# Reading a Nanobody Interface, One Side Chain at a Time

How does a binder cover greasy side chains without stranding the polar groups among them? Burying nonpolar surface pays, but a charge or backbone group pulled away from water needs a new partner. Our target, an Activator of Hsp90 ATPase homolog 1-like family protein from Bacilli, poses this problem with a site that mixes aromatic residues and methionines with acidic ones.

Target: MKHIKKEFLLNCKPEEAWQLVVDRNKYEKWAFAFQEGSTYTGDMGLNETISFADGSGDGLVSKVVVFDPEKEIKFSFLGEVTSGKYVEVPAFADMLEHYIFEPVGNQTKMFVDVAMDDEYYDMMNEMWDQAGIELIKLSN

Starting nanobody: QLQLVESGGGLVQAGGSLRLSCTASGSMGDSGWFRQGPGKEREFVAVISRGTGITYYVDSVKGRFTISRDNAKNTLYLQMNSLKSEDTAVYYCAAFKHPYTGSAYWGKGTRVTVSS

The two are predicted to dock like this:
């Protein structure tokens, strides 16, 4: 398992940068970099269950394990949905997705740390670069 | 179950070109090509988004390989130009269910050998 680590300088304050993740409509405007139609269901909050999906009937189910508004959010994955059917996958608990927001003047530095299977690391690393481009655009 | 069949592999001299095809039994989501060279782990080559058409490539093939798709034919293509000996591999077609876990349907592969 490898870690994708990215750093994006966003042209907004942490309050607005945070909304790019916790506002579903804004999330969708950059998450398409991973797959067309990418969205989530559930309300972002500590210990809340969040389902990441693209409308196909497939997706990932996570739990918010760190939630510090405008500063930090971390997801731990619980399992997956295939054709609408949830299957718990305890091995996914080590698959963490972590965002940190740090103020830099009137801007925000967003740190991303995503654990990824070695086979898919290069692909997802490229997709995160594209997501970063979209995040920066949305921050203006 | 979505079935994927690759074709177009073969023997080619360095500097040459090949075009790989992957025909699916139905529509594909995001789809792409991976390859496994002798004694190596399978590695990402290229992926194309179904709807947006955004393409992603591993650095070693940028500017030489072009991925494309024909949704009407459920077919994915990889145009490989300026081939090098290190491009020798079995090339696999993949169609993703969702990208975060890498859950995908896989073809059986097509062999590409680049001779010097």

All structures and binding changes here are computational predictions, not experimental observations. Each round compares one swap with the parent sequence, the best design so far. Swaps are always in the binder, and numbering runs sequentially along each chain rather than following an antibody scheme.

## The CDR3 and CDR1 loops

Q: Round 1 is H98R. Is its predicted effect on affinity enhancing, neutral or detrimental?

A: Neutral. Histidine rests against target G59 and L60, while arginine keeps only G59. The added charge finds no salt bridge, and the lost contact seems cheap. H98 stays.

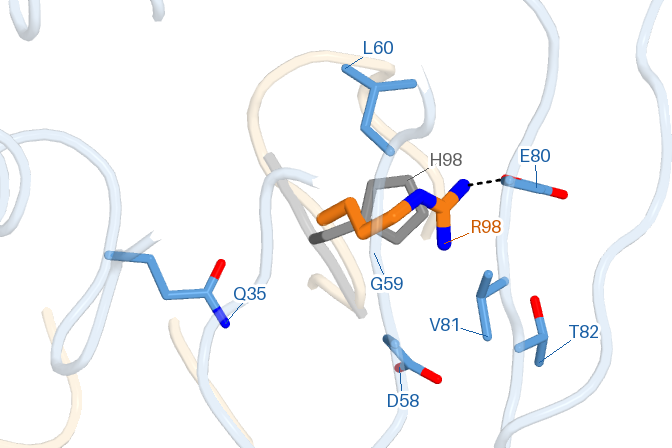
H98R near target G59, L60 and E80, with the old side chain gray, the new one orange and target residues blue. Here and below, any dashes link polar atoms that lie close in one sampled model; the text counts only contacts that most of the models share.

Q: Round 2, true or false: with T101V, the modelled binder no longer binds as well as the parent sequence?

A: False; it is predicted to do about as well. Valine keeps threonine's contacts with target L60 and F92 and adds M95. Binder H98 gains hydrogen bonds, while binder P99 leaves target Q35. With no net benefit, T101 stays.

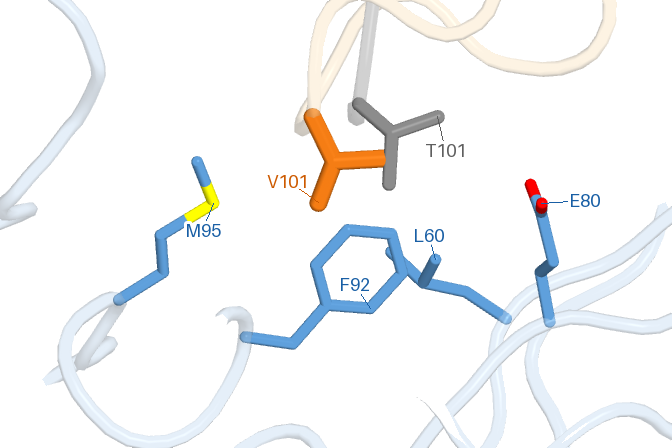
T101V beside target L60, F92 and M95.

Q: In what direction, if any, does D30T move predicted binding in round 3?

A: Upward. Aspartate merely leans on target Q35. Threonine makes two hydrogen bonds with Q35, one through its own backbone, and another with the backbone of target F34. Binder H98 also gains bonds to target G59 and E80. A neutral hydroxyl probably suits this spot better than a carboxylate, which is costly to take from water. D30T joins the parent sequence.

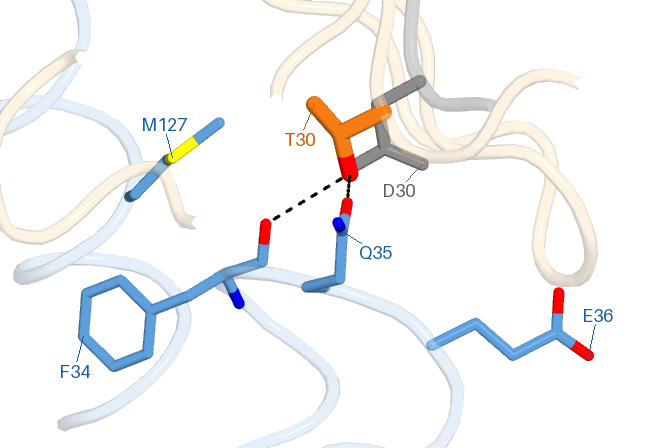
D30T beside target F34, Q35 and E36.

Q: Would round 4's Y100R variant bind more weakly than the parent sequence, or more strongly?

A: More strongly, the prediction says. Both side chains hydrogen-bond to target Y27 and touch target F34 and L60, but arginine adds a salt bridge to target E97. That pairing plausibly outweighs the contacts lost at binder T52, H98 and P99. Y100R is carried forward.

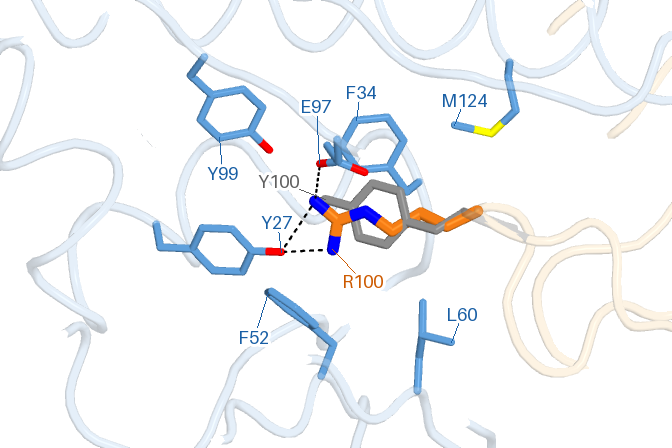
Y100R among target Y27, F34, L60 and E97.

Q: How would you classify round 5's S103G: enhancing, neutral or detrimental?

A: Detrimental to computed affinity. Serine hydrogen-bonds to target E80, whereas glycine makes no lasting contact. The missing hydroxyl and a floppier loop could both contribute, though contacts also shift elsewhere. S103 stays.

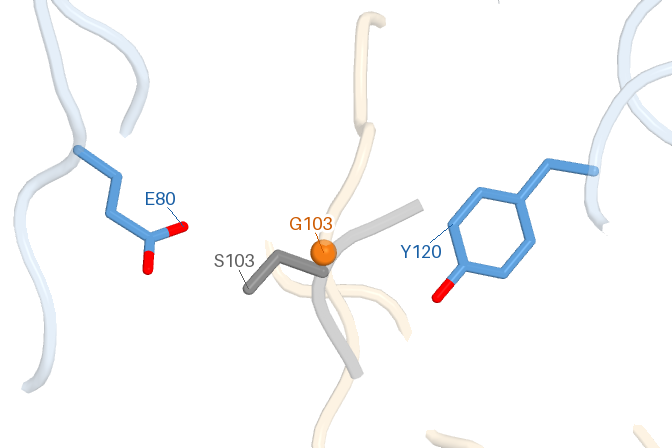
S103G with target E80 and Y120.

Q: Round 6, true or false: K97R leaves predicted binding below that of the parent sequence?

A: True. Lysine forms a salt bridge with target E80 and hydrogen-bonds to target T82 and, through its backbone, Q35. Arginine retains only the packing against target D58. The charge is unchanged, so the shape of its broader tip is the likely trouble. K97 stays.

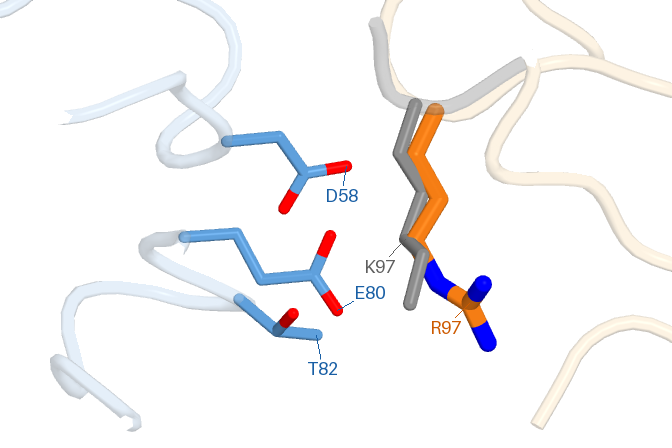
K97R facing target D58, E80 and T82.

## Around CDR2 and neighbouring CDR1

Q: Which way, if any, does Y56N shift modelled binding in round 7?

A: Downward. Tyrosine lies across target helix residues E126, M127 and Q130 and hydrogen-bonds to the backbone of target A33. Asparagine reaches only E126. New polar contacts from binder S49 and R50 apparently cannot replace the ring's coverage, and Y56 stays.

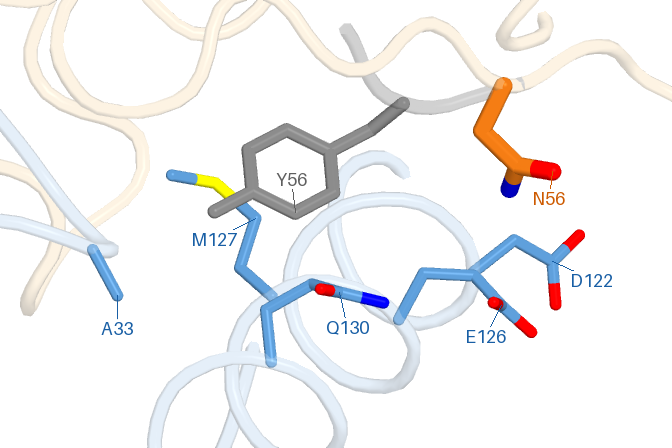
Y56N near target A33, E126, M127 and Q130.

Q: Round 8 brings R50S. Should we expect weaker binding, or stronger?

A: Stronger, as modelled. Arginine only grazes target E36, while serine hydrogen-bonds to its backbone. The loop's contacts rearrange: binder S49 replaces Y56 in bonding to target A33, and binder T52 settles against target F32 and A33, as binder G51 and I54 lose contacts. A small polar residue may let the loop sit better. R50S enters the parent sequence.

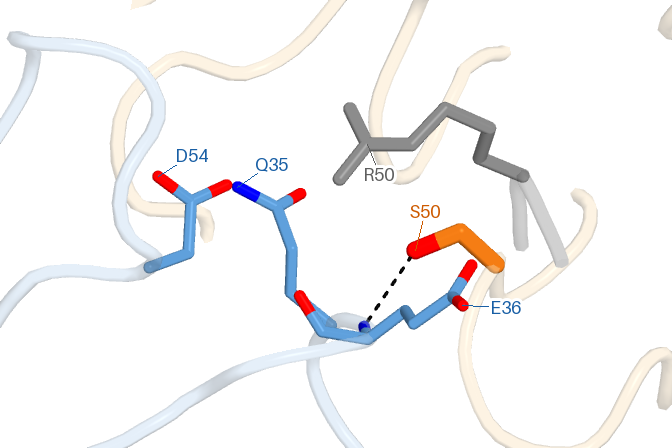
R50S beside target Q35, E36 and D54.

Q: In round 9, is G29T enhancing, neutral or detrimental?

A: Neutral for predicted affinity. Glycine hardly reaches target Q35, and threonine rests against it, while binder H98 loses touch with target F92. There seems to be room for a side chain but little reward, so G29 stays.

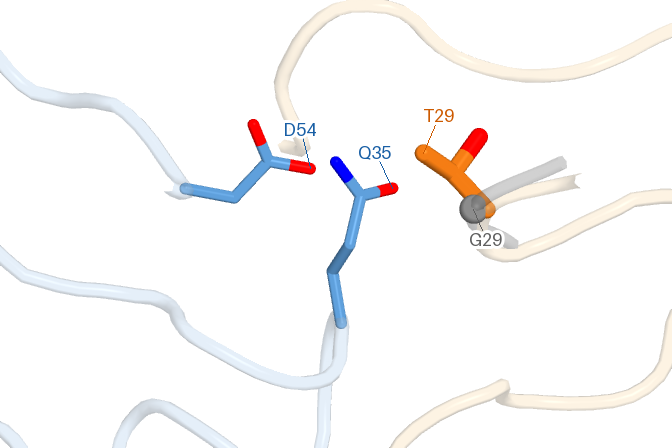
G29T near target Q35 and D54.

Q: Round 10, true or false: Y56F weakens the computed grip on the target?

A: False; it holds about level. Either ring covers target E126 and M127. The parent sequence already lacks the hydrogen bond from this position to target A33, so the hydroxyl has little to lose. Alongside Y56N, this suggests that the ring is what matters. Y56 remains.

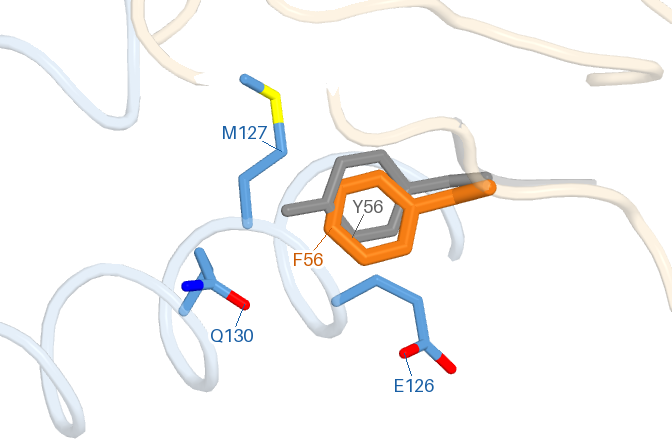
Y56F against target E126, M127 and Q130.

Q: Where, if anywhere, does round 11's S50L take predicted binding?

A: Far downward. Leucine touches target E36 but gives up serine's hydrogen bond to its backbone. Binder H98 also loses its bond to target G59, and binder T101 its contact with target F92. Since arginine and leucine both trail serine, this position appears to need something small and polar. S50 stays.

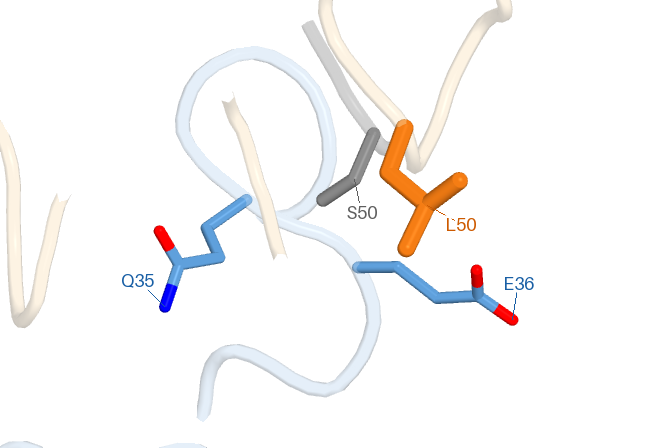
S50L beside target Q35 and E36.

## Along CDR3

Q: Would Y105F, in round 12, bind more weakly or more strongly than the parent sequence?

A: Probably neither; the predictions are roughly equal. Phenylalanine loses the hydrogen bond to target D58 but still lies against D58 and T82. Perhaps water satisfies the aspartate as well as the hydroxyl does. Y105 is retained.

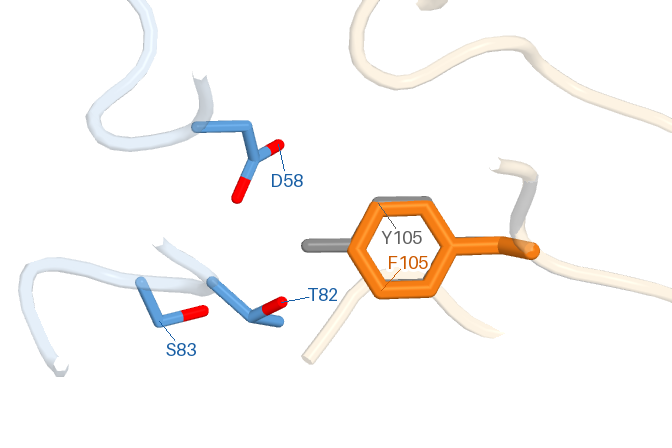
Y105F with target D58, T82 and S83.

Q: Classify P99S, the swap in round 13: enhancing, neutral or detrimental?

A: Neutral, by prediction. Proline touches target Q35 and M124; serine meets target F34 instead. Binder R100 and W106 gain packing while K97 and H98 lose hydrogen bonds, changes that may offset each other. P99 stays.

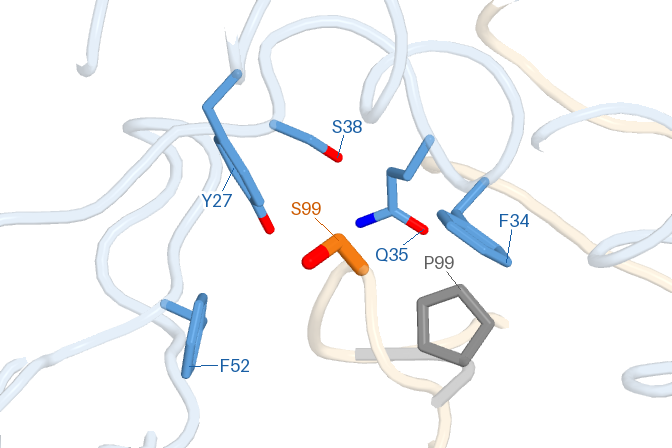
P99S near target Y27, F34 and Q35, with the old binder laid onto the new pose.

Q: Round 14 tries T101V on the current parent sequence. True or false: modelled binding suffers?

A: False; it is about the same. Valine keeps target L60, F92 and M95 and adds F77. As in round 2, extra nonpolar contact brings no clear gain, and the contacts do not explain why. T101 stays.

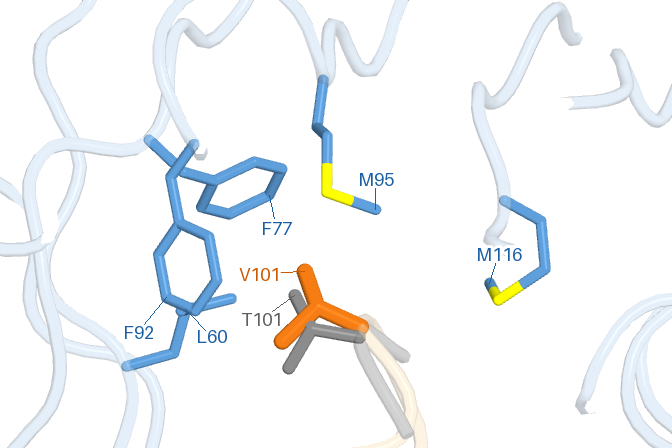
T101V among target L60, F77, F92 and M95.

Q: In what direction, if any, does H98L move predicted binding in round 15?

A: It stays put. Histidine hydrogen-bonds to target E80 and the backbone of G59. Leucine gives up those bonds and contact with target F92, stays against G59 and L60, and reaches F52 and A53. Nonpolar packing may compensate for the polar losses. H98 is kept.

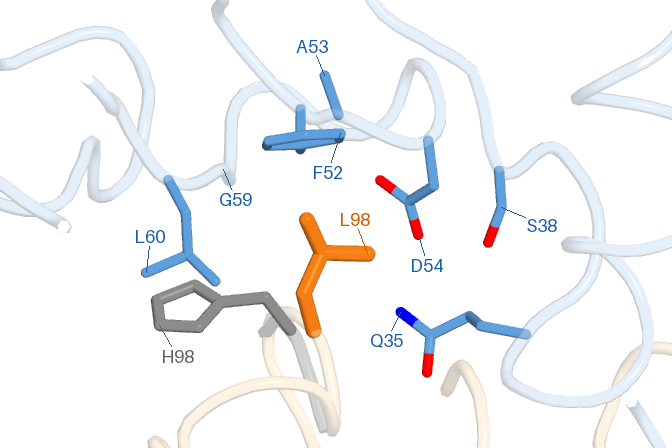
H98L beside target F52, A53, G59 and L60.

## The whole interface

The top-ranked variant carries D30T+R50S+Y100R. It is predicted to bind far better than the start, with a confidently modelled interface.

Its sequence: QLQLVESGGGLVQAGGSLRLSCTASGSMGTSGWFRQGPGKEREFVAVISSGTGITYYVDSVKGRFTISRDNAKNTLYLQMNSLKSEDTAVYYCAAFKHPRTGSAYWGKGTRVTVSS

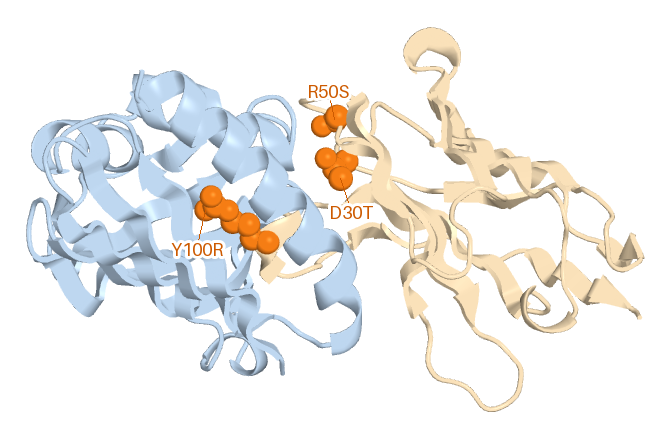
The final complex, with the target pale blue, the binder pale orange and the D30T+R50S+Y100R side chains as orange spheres.

What does this target want? The predictions favor small hydroxyl-bearing residues beside the target backbone from F34 to E36: threonine at binder position 30 and serine at 50. They also favor well-fitted partners for the target's acids, with binder R100 meeting E97, and binder K97 and S103 meeting E80.

Around these sits nonpolar packing. Binder positions 56 and 105 accept either tyrosine or phenylalanine. Binder F34, F44, V47, F96 and W106 together cover target Y120 and M123, though no round tests them. Binder positions 29, 98, 99 and 101 tolerate the swaps tried without benefiting.

In the binder, the predictions argue against shrinking the ring at 56 to asparagine, removing the side chain at 103, treating arginine as equivalent to lysine at 97 and, above all, putting a bulky, greasy leucine at 50.